# Side-chain substitutions in a minibinder against a PAP2 family phosphatase

The starting design is a helical minibinder of 91 residues, set against several helices and loops of a phosphatase PAP2 family protein from Crocinitomicaceae.

Target sequence: MIEWLKEIEQTVLIAINSAHSPFLDWLMWWISNTPIWFPFYIFLFVLVYYKYSLKHAVWFTVFGFAAVGFADFTANYGFKHTFMRYRPSHHLTLGEQLRYYEFKPGELYKGGQYGFISGHATNSFVIAVMFIQQLKSKIKFIVPILLFWALLVSYSRMYLGVHYPSDIIGGALWGSGVAFLFHFIYRKTVLKT

Starting design: QEEKLSPEDLIEEGKALLEAYLKLKKELKELIAKIYEAAKEGDEEKARKLAREFFAKRPMYGILGNDGDDEFYYTFKKYGLSEDEVFELAK

Predicted starting complex, target first:
């Protein structure tokens, strides 16, 4: 990566990570925890059910699970294990400049060893773009709502000091691409459009 | 097919998904412990078999949870292992 861009990305990360409070620490930690979003996902499923049918909502969900599974696997065992780029939290010098959440007494959350690309960003954008493609013609404002949600989850990773902006951008692009592919297949096989 | 979903049906399905997610998370953490114990005993064949079981189940956790790859990092670290080492063993 061009040295100038690398310095900007590190500066952005430090700025986000250092703009903290006890409230933001608590909030960002929970935004990054997937189970709290299950009611949100169920709500989105209900919207697909009402706007289409039970059959289409079920099949859309099957393709959504497949898309997330494919994206999660390729992010973890494709990108991270191929590029082996340490997270900022595991960087020899930068890692000591960052602040981490104490998720257990005496234990700081630094995430896994490799960060390119971000699994949270990848999976959040898969979900967001799958539902956007399904609901954008049916529900006003669904596009900005889902994009904001995916960006919020992604922001929480930089806030926690565990991902570079480039990890997030890579995840957003890959996750969106996977969502476009899997929704295309769903359209051609289930919706037949 | 004229099926209607009640709020009670949706709540029940949501609970089942959450329970499946939590159960799978626990099972995967227990598999890491078993991999460590097999490796500690020098039983490479058992360790490899358990590692393969972990990675056979791991995609379903990603589907259910979408937590990314770092959920088990601290469990591996607790036993002095890395996910990379266990992934290479499972190959």
């Amino acid at each position: 990566m061009i040295e100038w861009l690398k310095e900007i990305e590190q500066t952005v990360l430090i700025a986000i990570n250092s703009a903290h409070s006890p409230f933001l620490d608590w909030l960002m930690w929970w935004i990054s925890n997937t189970p709290i979003w299950f009611p949100f996902y169920i709500f989105l499923f209900v919207l697909v059910y009402y706007k289409y049918s039970l059959k289409h909502a079920v099949w859309f969900t099957v393709f959504g699970f497949a898309a997330v599974g494919f994206a999660d696997f390729t992010a973890n065992y494709g990108f991270k294990h191929t590029f082996m780029r340490y997270r900022p939290s595991h960087h020899l010098t930068l890692g000591e400049q960052l602040r981490y959440y104490e998720f257990k007494p005496g234990e700081l959350y630094k995430g896994g060893q490799y960060g390119f690309i971000s699994g949270h960003a990848t999976n959040s954008f898969v979900i967001a773009v799958m539902f956007i493609q399904q609901l954008k013609s049916k529900i006003k404002f669904i596009v900005p709502i889902l994009l904001f949600w995916a960006l919020l989850v992604s922001y929480s990773r930089m806030y926690l000091g565990v991902h570079y902006p480039s990890d997030i951008i890579g995840g957003a692009l890959w996750g969106s691409g996977v969502a476009f592919l899997f929704h295309f297949i769903y359209r051609k096989t289930v919706l037949k459009t | 097919q004229e099926e209607k979903l009640s709020p009670e049906d949706l709540i029940e399905e949501g609970k089942a998904l959450l329970e499946a997610y939590l159960k799978l998370k626990k099972e995967l953490k227990e598999l890491i412990a078993k991999i460590y114990e097999a490796a500690k005993e020098g039983d490479e064949e058992k360790a490899r078999k358990l590692a393969r079981e972990f990675f056979a189940k791991r995609p379903m956790y990603g589907i259910l949870g979408n937590d990314g790859d770092d959920e088990f990092y601290y469990t591996f670290k607790k036993y002095g292992l890395s996910e990379d080492e266990v992934f290479e063993l499972a190959k």

The binder's N-terminus and first helix cover a hydrophobic stretch of the target from Pro35 to Tyr49, while its second helix lies along target Phe65 to Tyr77. The following loop and third helix meet a more polar region, including target Lys80, Arg87 and the loop around Gly111. The fourth helix reaches target Tyr77 and His81. All structures and binding effects described here are computed predictions, not experimental findings.

## D67T

No effect on affinity is expected from D67T. Binder Asp67 hydrogen-bonds to target Thr34 and, through its backbone, to His120, whereas threonine simply rests against His120. Binder Asn66 also loses hydrogen bonds, but new contacts with target Phe73 and Tyr77 may compensate. The starting design remains the current lead.

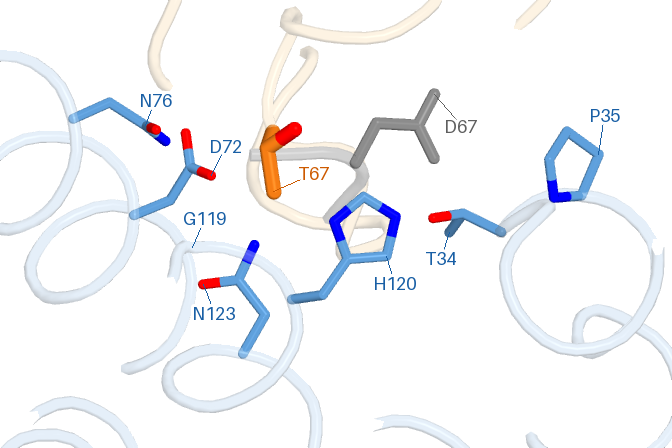
D67T near target Thr34 and His120, with the old side chain in gray, the new one in orange and target residues in blue. Each close-up shows one of several predicted models, with close polar atoms joined by dashes; a bond that most other predictions lack is treated as absent in the text.

## L5V

With L5V, the modelled binder appears to hold the target just as tightly. Binder Leu5 lies against target Phe45 and Tyr49 and makes a backbone hydrogen bond to the latter. The shorter valine keeps only the packing against Tyr49, suggesting some latitude in this loop. The substitution is not kept.

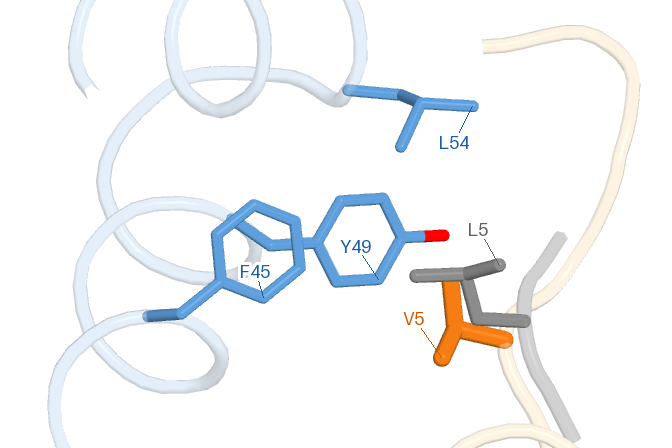
L5V beside target Phe45, Tyr49 and Leu54.

## I63M

In our calculations, I63M is predicted to strengthen binding, and this design becomes the current lead. In the second helix, isoleucine and methionine both contact target Phe65 and Gly69. A flexible, unbranched chain may fit better over the shallow surface left by glycine, although the unchanged partners do not themselves explain the gain.

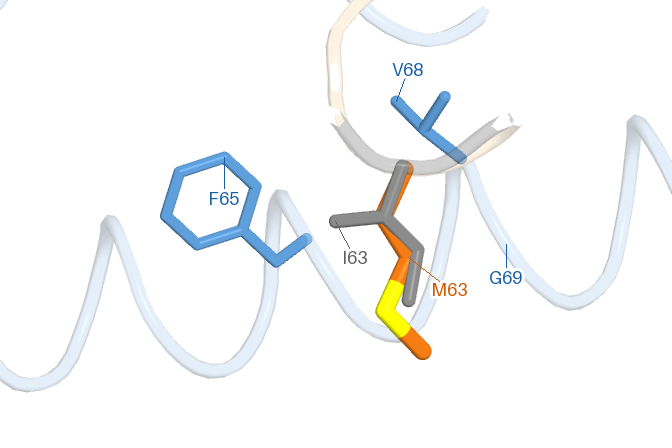
I63M with target Phe65, Val68 and Gly69.

## L17N + M63F

The predicted effect of L17N + M63F on affinity is severely detrimental, and the pair is discarded. In the current lead, binder Leu17 touches target Phe38, and binder Met63 covers target Phe65 and Gly69. The variant cannot be placed reliably on the target, so its contacts are unknown. A polar amide may suit the hydrophobic patch poorly, or a rigid ring may crowd the target helix, but the two effects cannot be separated.

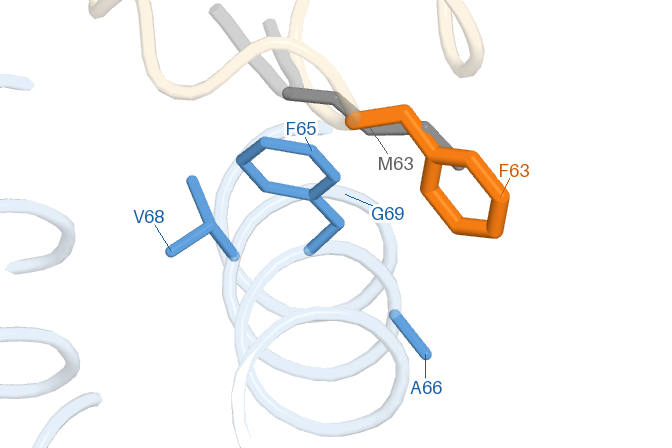
M63F with target Phe65, Ala66, Val68 and Gly69.

## Y73N + Y74L

With Y73N + Y74L, the binder is predicted to bind less tightly, so both third-helix tyrosines stay. Binder Tyr73 spans target His90, Gly112 and Gln113, of which asparagine reaches only Gly112. Binder Tyr74 hydrogen-bonds to the backbone of target Gly111, whereas leucine has no hydroxyl and merely grazes target Phe103. This region seems to suit large polar aromatics, though either substitution could account for the loss.

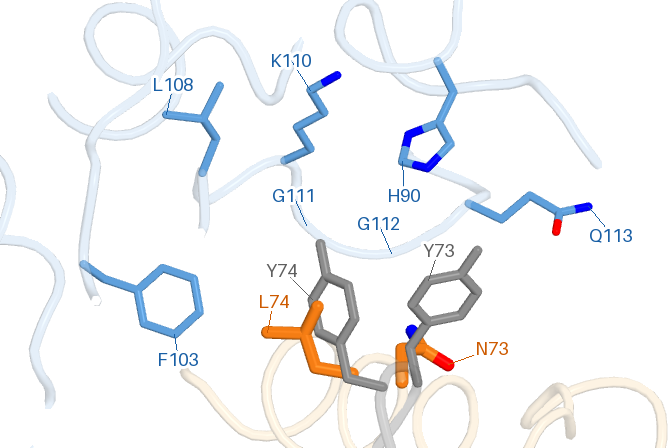
Y73N + Y74L near target His90, Phe103 and Lys110 to Gln113.

## L17M

Our calculations predict that L17M leaves binding unchanged. Leucine and methionine at this first-helix position both lean on target Phe38, as might be expected of similarly sized hydrophobic residues. The current lead retains leucine.

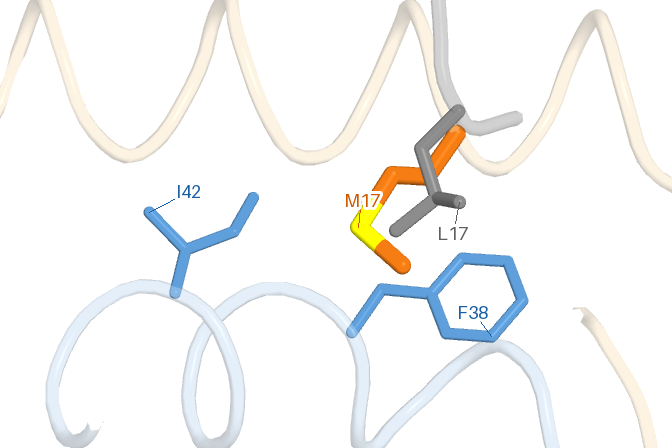
L17M beside target Phe38 and Ile42.

## N66A

The expected effect of N66A on affinity is beneficial, and it joins I63M in the current lead. Binder Asn66, in the loop after the second helix, hydrogen-bonds to the target in the starting design, but in the I63M background it only packs against target Asn123. Alanine sits against target Thr34 instead. Burying an amide without good partners is costly, so a methyl group may be easier to accommodate. The gain comes even though some packing is lost elsewhere and binder Asp67 approaches the like-charged target Asp72.

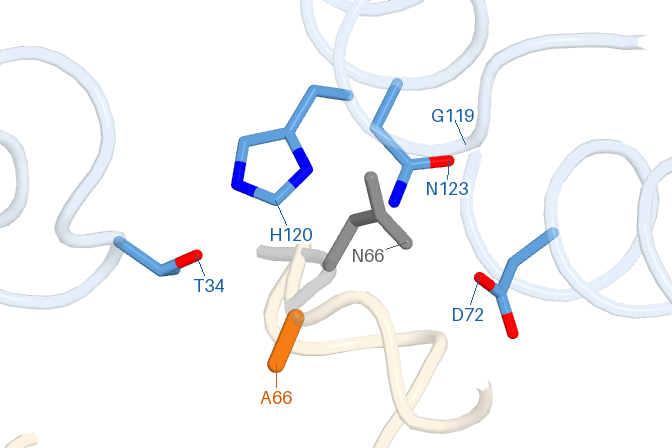
N66A among target Thr34, Asp72, His120 and Asn123.

## L22F + P59F

With L22F + P59F, the modelled binder appears to bind more tightly, and both substitutions are carried forward. Binder Pro59 only brushes target Phe73, whereas phenylalanine lies across target Gly69, Phe70 and Phe73. Replacing proline may also steady the second helix. Binder position 22, in the first helix, makes no lasting target contact with either side chain. The contacts thus point toward position 59, but no design tests it alone.

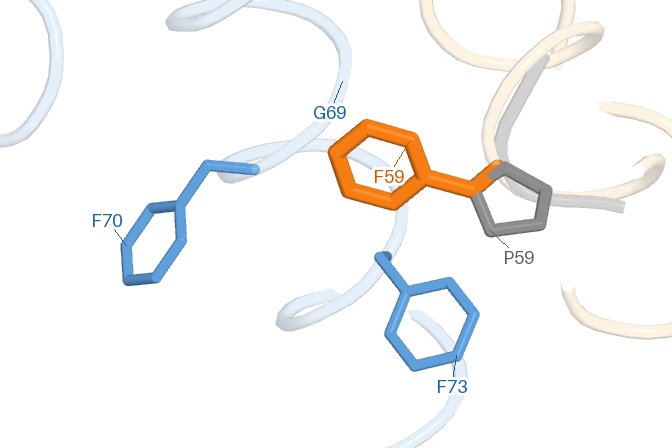
P59F with target Gly69, Phe70 and Phe73.

## L18F

In our calculations, L18F is predicted to make little difference to binding. Binder Leu18 contacts target Phe38 from the first helix, and the larger ring extends to target Pro35 and Pro39. Binder Leu10 meanwhile loses contact with target Ile42, which may offset the added coverage. The current lead stands.

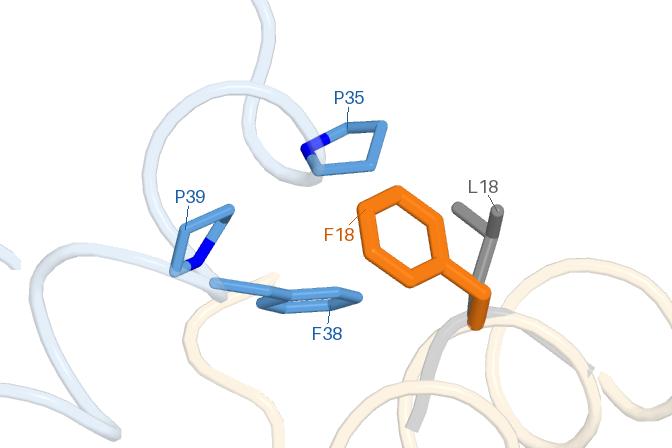
L18F beside target Pro35, Phe38 and Pro39.

## G14I

No change in affinity is expected from G14I, and it is not adopted. Binder Gly14, also in the first helix, scarcely reaches target Ile42, while isoleucine meets both Pro39 and Ile42 of the target. The contacts do not explain why this extra hydrophobic packing brings no benefit.

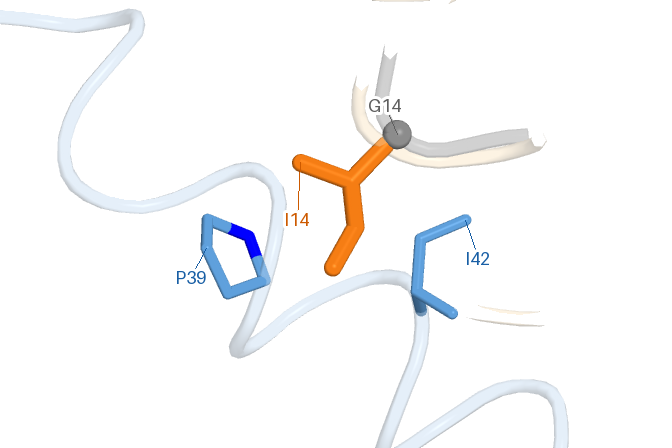
G14I with target Pro39 and Ile42.

## Y21I + R58F

With Y21I + R58F, the binder is predicted to bind far less tightly, and the pair is set aside. Binder Tyr21 covers target Pro35 and Phe38 from the first helix, but isoleucine retains only Phe38. In the second helix, binder Arg58 forms a salt bridge with target Asp72 and both packs against and hydrogen-bonds to target Tyr77. Phenylalanine gives up these polar bonds while lying against target Phe73, Asn76 and Tyr77. The binder's central loop also rearranges its contacts, with Asp67 losing a salt bridge to target Lys80. Either substitution, or their combination, could be responsible.

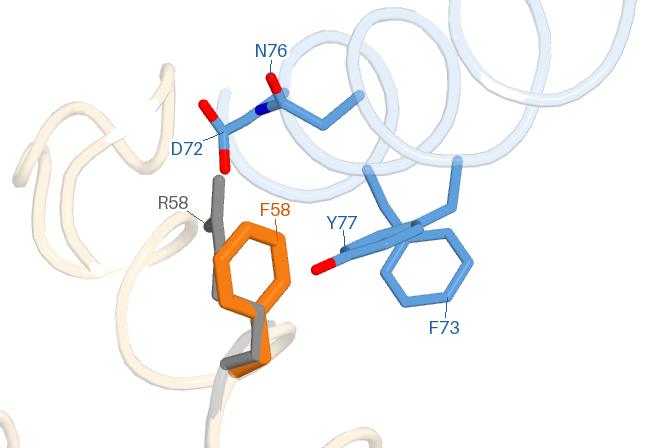
R58F with target Asp72, Phe73, Asn76 and Tyr77.

## A47L + R58E

Our calculations predict essentially unchanged binding for A47L + R58E, so the current lead stays. Binder position 47, in the second helix, has no persistent target contact before or after. Glutamate at position 58 loses the salt bridge to target Asp72 but preserves the hydrogen bond and packing with target Tyr77. Tolerance of this charge reversal suggests that the salt bridge is dispensable.

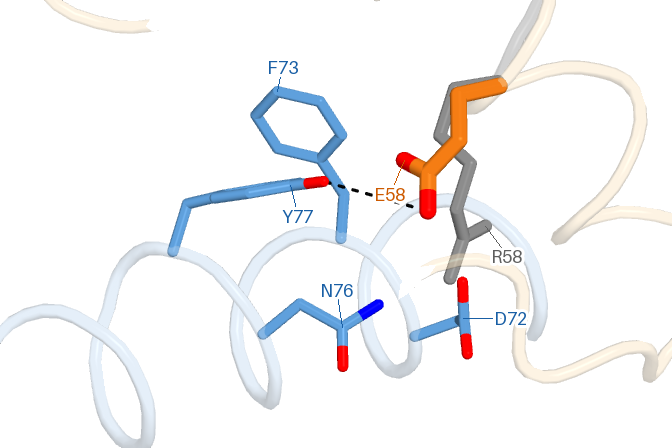
R58E with target Asp72, Phe73, Asn76 and Tyr77.

## R58Y

The expected effect of R58Y on affinity is neutral, and arginine is retained. Tyrosine loses the polar bonds to target Asp72 and Tyr77, packs against the same three residues as phenylalanine, and hydrogen-bonds to target Asn76. An aromatic ring therefore seems acceptable here. The large loss with Y21I + R58F may instead reflect the removal of binder Tyr21, or the lack of any side-chain hydrogen bond from position 58.

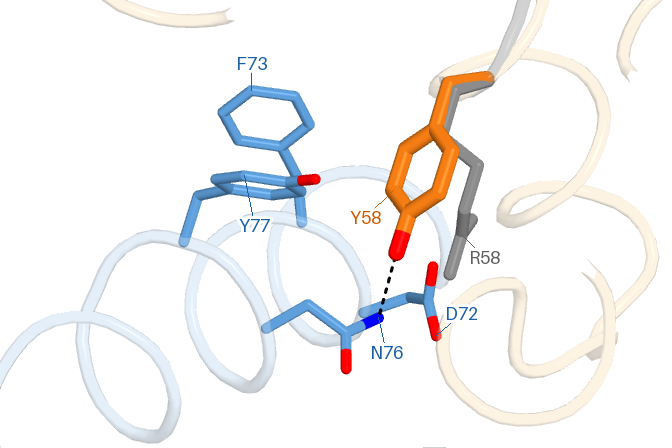
R58Y with target Asp72, Phe73, Asn76 and Tyr77.

## D69S

With D69S, the modelled binder appears to bind about as tightly. Binder Asp69, in the third helix, forms salt bridges with target Lys80 and Arg87. Serine hydrogen-bonds to both and rests against Lys80, so a neutral polar group seems sufficient. The substitution is not carried forward.

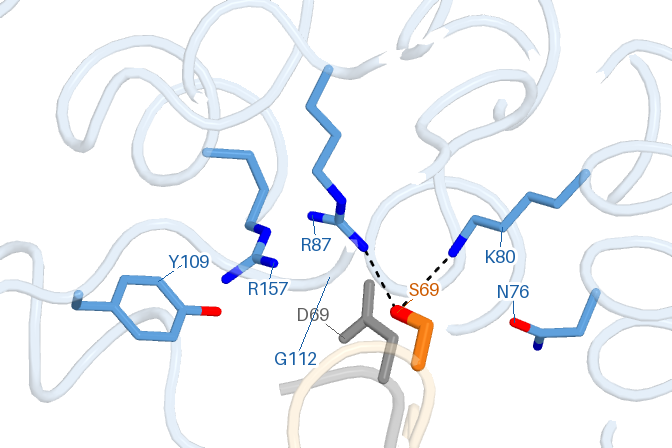
D69S near target Asn76, Lys80 and Arg87.

## D84H

In our calculations, D84H is predicted to leave binding as it is, and the current lead is kept. Binder Asp84, in the fourth helix, touches and hydrogen-bonds to target His81. Histidine keeps that packing and trades the hydrogen bond for contact with target Met84, apparently an even exchange.

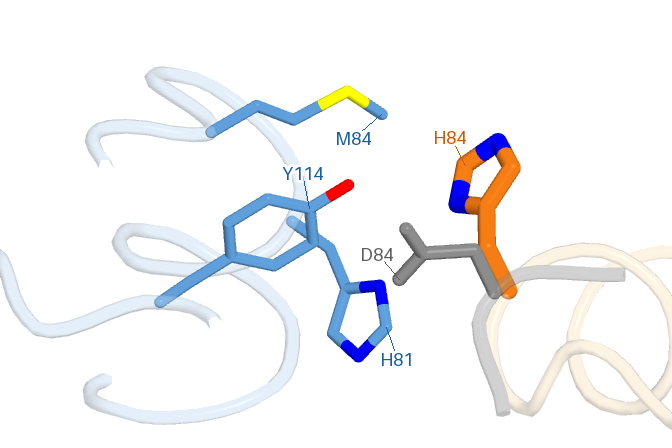
D84H beside target His81, Met84 and Tyr114.

## L22F + P59F + I63M + N66A

The best design of the series carries these four substitutions. Its interface is modelled with confidence, and it is predicted to bind far better than the starting design.

Final design: QEEKLSPEDLIEEGKALLEAYFKLKKELKELIAKIYEAAKEGDEEKARKLAREFFAKRFMYGMLGADGDDEFYYTFKKYGLSEDEVFELAK

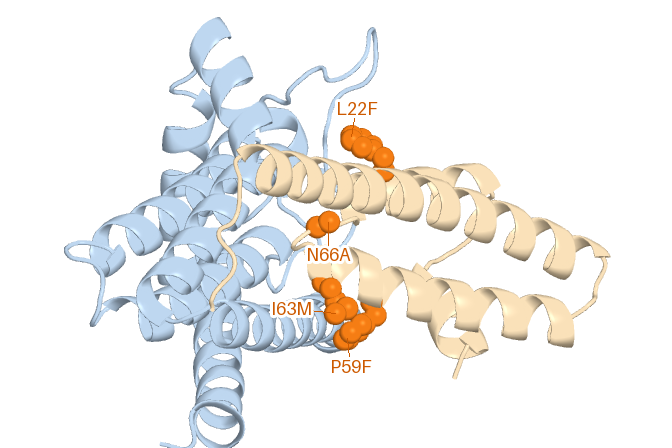
The final complex, with the target in pale blue, the binder in pale orange and side chains that differ from the start as orange spheres.

The predictions favor a binder that covers the target's Phe65 to Phe73 surface with hydrophobic side chains: methionine at binder position 63 and phenylalanine at 59, the latter tested only alongside Phe22. In the adjoining binder loop, they prefer the small, nonpolar alanine to asparagine at 66. They also favor keeping binder Tyr21 and a hydrophobic residue at 17 over target Phe38, and the binder's Tyr73 and Tyr74 against the target's glycine-rich loop.

Charge appears less important where it is tested. Binder position 58 accepts arginine, glutamate or tyrosine, each of which hydrogen-bonds to the target, and the aspartates at 67, 69 and 84 can each be replaced without predicted cost. Extra bulk at 14 or 18 brings no expected gain. The changes to avoid are known only as pairs: asparagine at 17 with phenylalanine at 63, smaller non-aromatic residues at both 73 and 74, and isoleucine at 21 with phenylalanine at 58.